Biochemist: What is the target?

Structural biologist: It is an actinomycete protein with a carboxymuconolactone decarboxylase-like domain. The site is mostly helical, with adjoining loops, and has a broad hydrophobic surface bordered by charged residues. All structures and binding outcomes here are computed predictions, not measurements.

Biochemist: The target sequence is MRSPEDVERGRARFAEIMSFPAPTSDVPFVRDGVVASVFGDLWTRDGLSDRDRRLISITCACQSAVPGAIEQHLRAALGSGDLSMAELQEFLLHFAYYAGWPRASQVHQILTALAAELGPETEAPA

The starting minibinder is SWMERMMKEFEEYYEELKEKAERGELDEDERGFLEVASEEGITKEDLYVLAILWFSGAARALAQ

Co-folded model of the target and the binder:
């Protein structure tokens, strides 16, 4: 069981990185694993910027067939300001060369829909 | 809100996975997700966060 301090640190980083509040969970896998370890430990490390870490996480999400996971990671990156829509379009082109067109096409559809939802003046998180 | 829409979409996805399980069609990754997602006390908010982090790899790594 992680300390309340570890969980609180994880909650703060979760909100910064994912752009919505972490759940208040009593489930150890969520509280101690996701919140405290992933966000409290991993996302507080030096060595890579938040932007660089996001590109890794986004790549892993884009390899999944789960559109919601892809959308949330892209939305969070835009909302934080760590990555612009222009930078995500460049990422997508690069991803297409390495992961293939079928997967990149799925990501493109998601990114295009997100761009339409947010608009130029409202790309900041909700 | 966008979050309510996305939570609903993940609930639907979760139901689809349960149906897939009944047909014996789950792969190892999907089976692992359902096992963790079925833990006692999981809320809708927990499920949403879990799905996002499982399919991007981080929660999957924790379960190993």
């Amino acid at each position: 069981m992680r300390s309340p301090e570890d969980v609180e640190r994880g909650r703060a980083r979760f909100a910064e990185i994912m752009s919505f509040p972490a759940p208040t969970s009593d489930v150890p896998f969520v509280r101690d694993g996701v919140v405290a370890s992933v966000f409290g430990d991993l996302w507080t490390r030096d060595g890579l910027s938040d932007r660089d870490r996001r590109l890794i996480s986004i790549t892993c999400a884009c390899q999944s067939a789960v559109p919601g996971a892809i959308e949330q990671h892209l939305r969070a990156a835009l909302g934080s300001g760590d990555l612009s829509m222009a930078e995500l379009q460049e990422f997508l082109l690069h991803f297409a060369y390495y992961a293939g067109w079928p997967r990149a096409s799925q990501v493109h559809q998601i990114l295009t829909a997100l761009a339409a939802e947010l608009g130029p003046e409202t790309e900041a998180p909700a | 809100s966008w979050m309510e829409r996305m939570m609903k979409e993940f609930e639907e996805y979760y139901e689809e996975l349960k149906e897939k399980a009944e047909r014996g069609e789950l792969d190892e990754d999907e089976r692992g997700f359902l096992e963790v997602a079925s833990e006692e006390g999981i809320t809708k908010e927990d499920l949403y966060v879990l799905a996002i982090l499982w399919f991007s790899g981080a929660a999957r790594a924790l379960a190993q």

The first step is Arg5Glu, in the binder's first helix. What does the arginine contact?

Structural biologist: It forms salt bridges with the target's Glu71 and Glu117, near target Arg75. The replacement is predicted to destabilize the complex. Glu5 makes no lasting contact, probably because the two glutamates repel it.

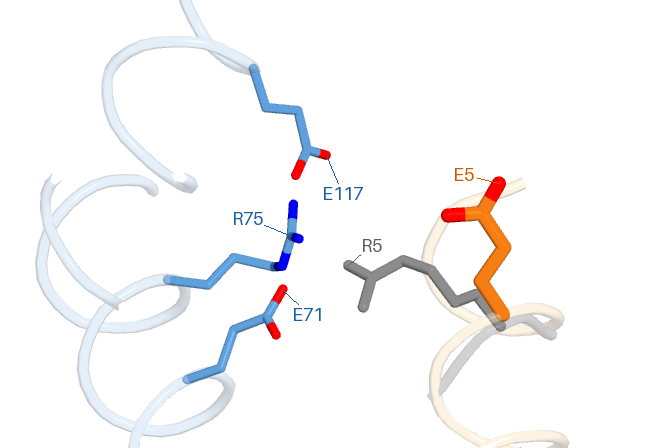
Arg5Glu beside target Glu71, Arg75 and Glu117, with the old side chain gray, the new one orange and target residues blue. Throughout, dashed lines are the polar contacts of just the one model drawn; the discussion ignores those that don't recur across predictions.

Biochemist: What about Met6Asn, next door?

Structural biologist: Met6 lies against the target's Gly68, Glu71 and Gln72. Asparagine is predicted to destabilize the complex. It hydrogen-bonds to Glu71, but that apparently cannot make up for methionine's broader packing.

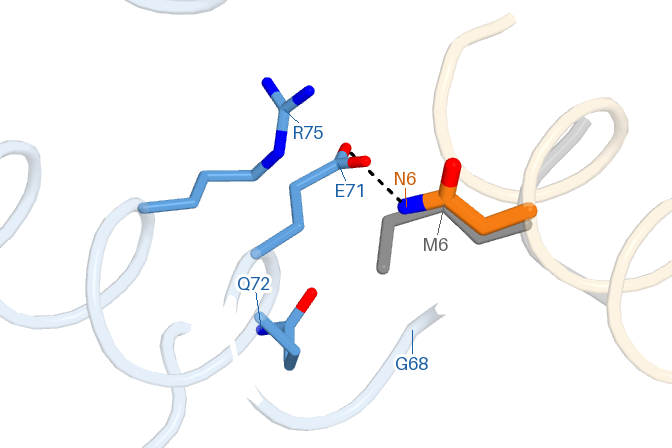
Met6Asn with target Gly68, Glu71, Gln72 and Arg75.

Biochemist: And Met3Ser, in the same helix?

Structural biologist: Met3 rests on target Phe20. Predicted stability is about the same with serine. The contact disappears, which suggests it contributes little. The starting design remains the parent sequence, the best so far and the basis for comparison.

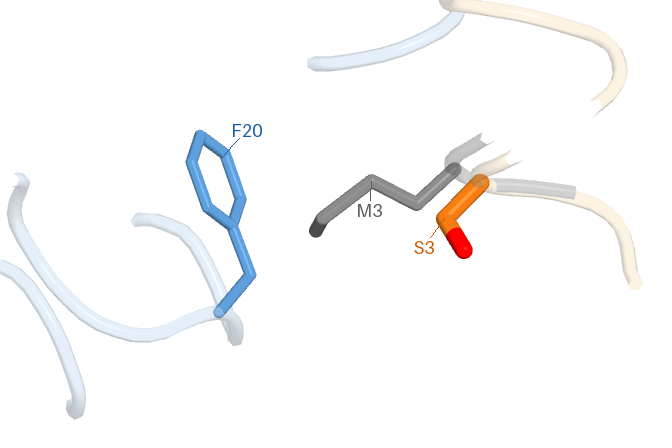
Met3Ser with target Phe20.

Biochemist: What does Ala63Val do in the fourth helix?

Structural biologist: Ala63 touches target Phe29. Valine is predicted to stabilize the complex and joins the parent sequence. It meets the same ring, and its two extra methyl groups probably cover more of it.

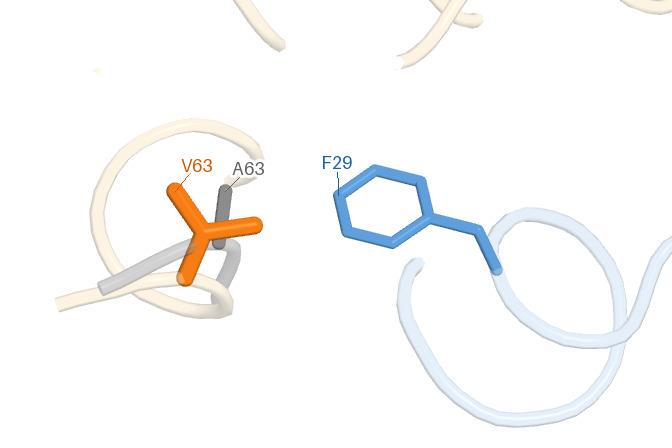
Ala63Val with target Phe29.

Biochemist: How about Ala58Gln, also in that helix?

Structural biologist: Ala58 sits against target Val38. This step is predicted to destabilize the complex severely. Glutamine gives up Val38 and hydrogen-bonds to target Ser57, so a long polar side chain seems ill suited to this nonpolar spot.

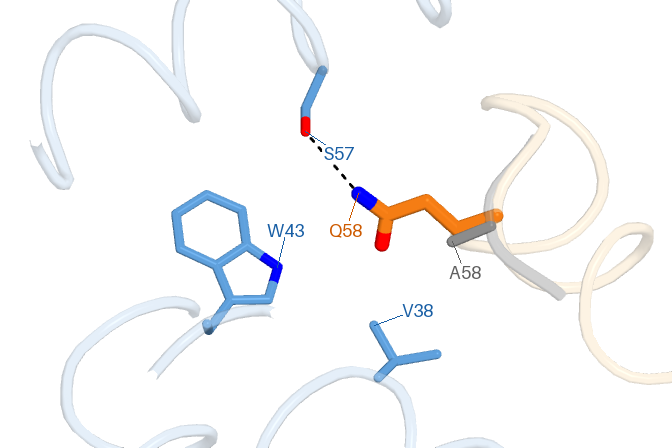
Ala58Gln with target Val38, Trp43 and Ser57.

Biochemist: What happens with Leu53Val in the third helix?

Structural biologist: Leu53 contacts target Phe39. Shortening it is predicted to destabilize the complex. Valine keeps Phe39 and adds target Val34, but the binder's Leu62 loses Val34 and Val38. The replacement may disturb how the neighboring helix settles onto the target.

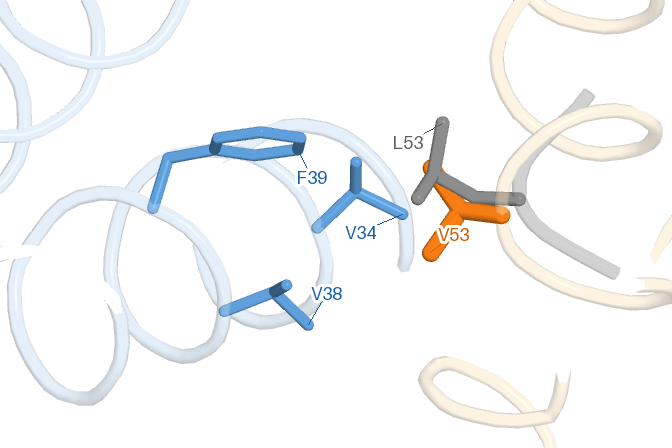
Leu53Val with target Val34, Val38 and Phe39.

Biochemist: And Ala59Met, back in the fourth helix?

Structural biologist: Ala59 lies against target Phe29. The prediction is a less stable complex. Methionine reaches Phe29, Gly33 and Val34, yet binder residues Ile52, Ala58 and Leu62 lose target Phe20, Val38 and Val34, respectively. Its bulk probably pushes the surrounding surfaces apart.

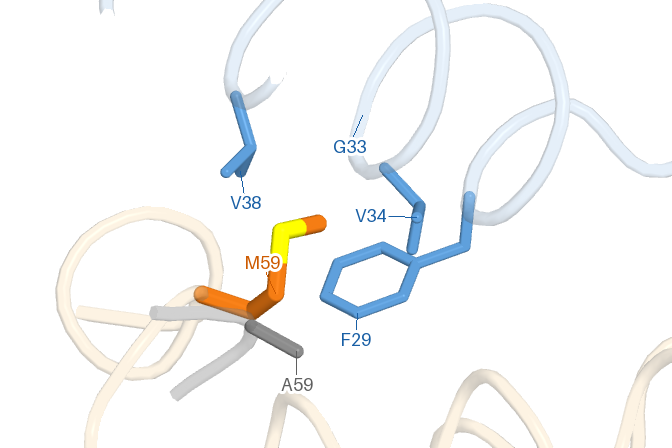
Ala59Met with target Phe29, Gly33, Val34 and Val38.

Biochemist: What does Arg5Tyr do?

Structural biologist: The arginine pairs with target Glu71 and Glu117, and exchanging it for tyrosine is predicted to destabilize the complex. The ring only grazes Glu71. Binder Trp2 gains target Phe20, and binder Glu9 no longer sits near the like-charged Glu71, but neither seems to offset the lost salt bridges.

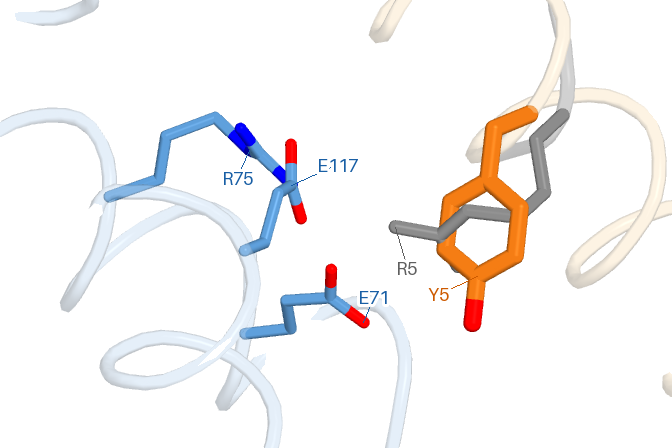
Arg5Tyr with target Glu71, Arg75 and Glu117.

Biochemist: How does Asp46Ile fare in the third helix?

Structural biologist: Asp46 hydrogen-bonds to Ser25 in a target loop and touches Val30. Isoleucine is predicted to destabilize the complex greatly. It keeps Val30 and adds Pro23, while binder Phe55 gains a backbone hydrogen bond with target Ser64. The bond to Ser25 is gone, however, and it may be what anchors that loop.

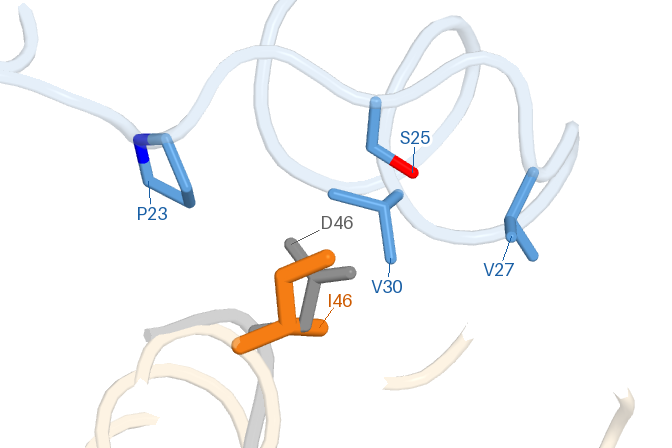
Asp46Ile with target Pro23, Ser25, Val27 and Val30.

Biochemist: What about Ala59Ser?

Structural biologist: This exchanges the alanine against target Phe29, and a large destabilization is predicted. Serine still touches Phe29, and the Phe55 backbone bond with target Ser64 appears again, but binder Ile52 and Leu62 lose target Phe20 and Val38. Burying a hydroxyl among hydrophobic groups is probably costly, so small size alone seems insufficient here.

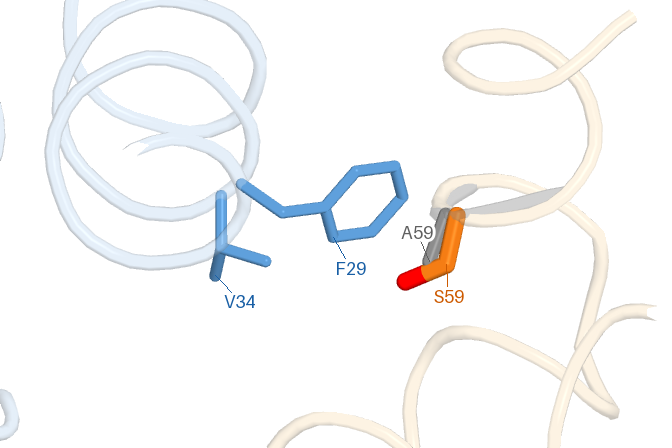
Ala59Ser with target Phe29 and Val34.

Biochemist: And Tyr48Phe, in the third helix?

Structural biologist: Tyr48 leans on target Phe20 and hydrogen-bonds to Gln72. Removing its hydroxyl is predicted to stabilize the complex, so Phe48 enters the parent sequence. The ring keeps Phe20 and the hydrogen bond goes. Perhaps that bond does not repay the cost of stripping water from the hydroxyl.

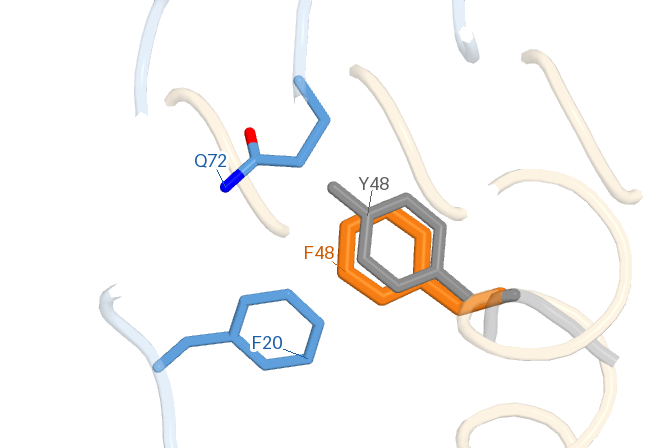
Tyr48Phe with target Phe20 and Gln72.

Biochemist: What follows from Ala59Glu?

Structural biologist: Again the starting point is alanine against target Phe29. Glutamate is predicted to destabilize the complex sharply. It finds no steady partner, and binder Ala58 loses target Val38. Farther away, binder Tyr13 gains target Val66 and Pro67 while binder Phe10 loses Gly68. Being both larger and charged, glutamate likely combines the drawbacks of methionine and serine.

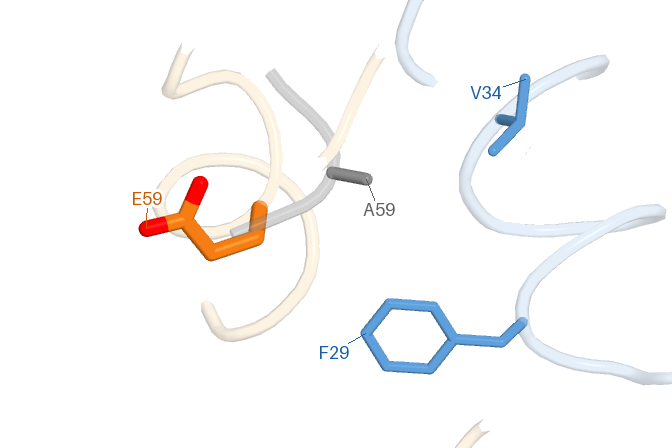
Ala59Glu with target Phe29 and Val34.

Biochemist: What about Ile42Tyr, in the loop before the third helix?

Structural biologist: Ile42 touches target Val27. This step is predicted to stabilize the complex, and the parent sequence takes it up. Tyrosine spans both Val27 and Val30, and that wider coverage plausibly explains the gain. Other contacts shift too: binder Tyr13 gains target Val66, while Phe10 and Leu50 lose target Gly68 and Val30.

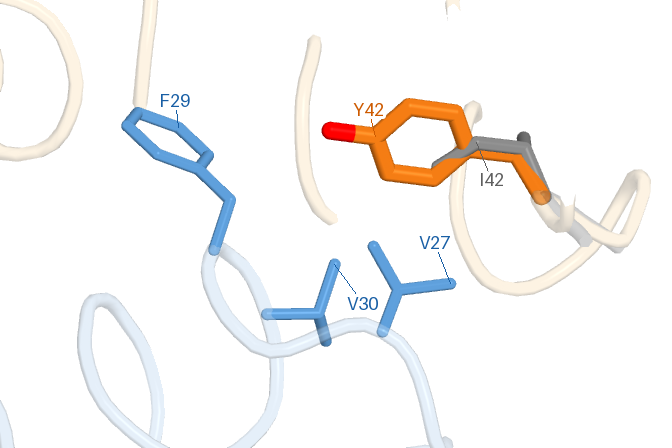
Ile42Tyr with target Val27, Phe29 and Val30.

Biochemist: And Met3Val?

Structural biologist: The methionine contacts target Phe20. Valine leaves predicted stability essentially unchanged, so Met3 stays. The shorter side chain only brushes Phe20, and together with the serine result, this suggests a tolerant position.

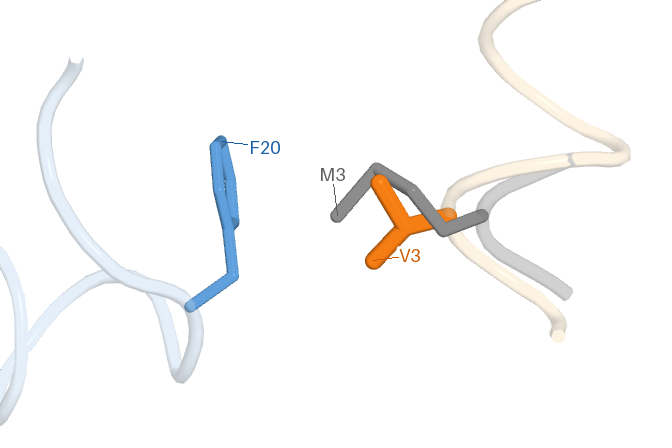
Met3Val with target Phe20.

Biochemist: What does Arg5Ala do?

Structural biologist: Arg5 still bridges target Glu71 and Glu117. Trimming it is predicted to destabilize the complex. Alanine holds no steady contact, and binder Met6 loses target Gly68. Glutamate, tyrosine and alanine all lack the positive charge, which is probably what this position needs.

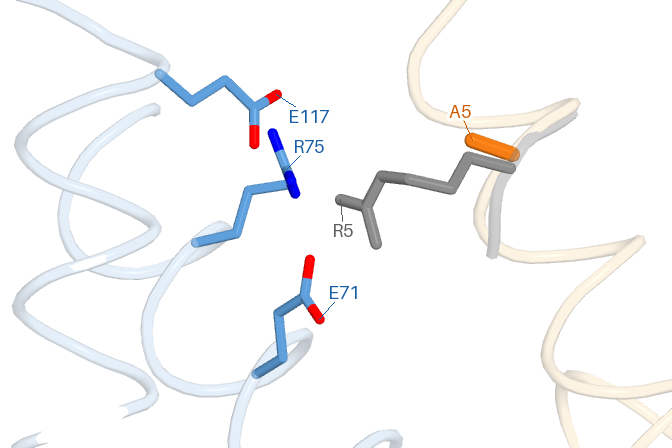
Arg5Ala with target Glu71, Arg75 and Glu117.

Biochemist: And Phe48Leu?

Structural biologist: Phe48 rests against target Phe20. With leucine, the complex is predicted to be less stable. The contact is lost, suggesting that it takes the reach and flat face of an aromatic ring.

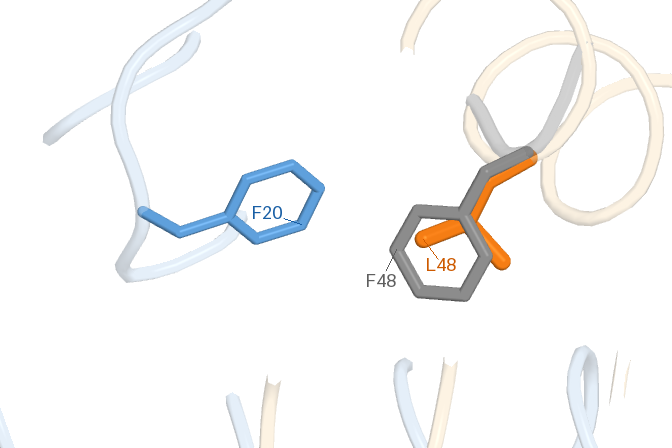
Phe48Leu with target Phe20.

Biochemist: Which design is best overall?

Structural biologist: The one carrying Ile42Tyr, Tyr48Phe and Ala63Val. It is predicted to form a far more stable complex than the starting design, and its interface is modelled with confidence.

Its sequence is SWMERMMKEFEEYYEELKEKAERGELDEDERGFLEVASEEGYTKEDLFVLAILWFSGAARALVQ

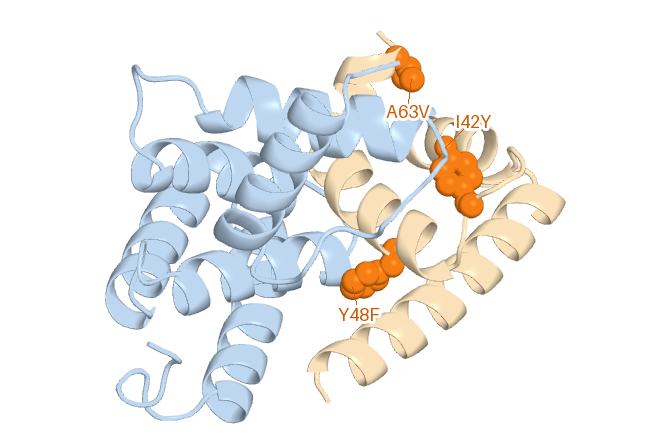
The final complex, with the target pale blue, the binder pale orange and the side chains that differ from the start as orange spheres.

Biochemist: What does this target want from a binder?

Structural biologist: The predictions favor close hydrophobic packing, held by a few polar anchors. On the binder, that means tyrosine at 42 over target Val27 and Val30, phenylalanine at 48 against Phe20, leucine at 53 against Phe39, and valine at 63 against Phe29. Positions 58 and 59 do best as small, nonpolar alanines, with binder Leu62 covering the target beside them. The anchors are the binder's Arg5, between target Glu71 and Glu117, and Asp46, bonded to target Ser25. Methionine suits position 6, while position 3 appears flexible.

The predictions argue against removing either anchor, shortening the side chains at 48 or 53, adding bulk or polarity at 59, and trading packing for a hydrogen bond at 6 or 58.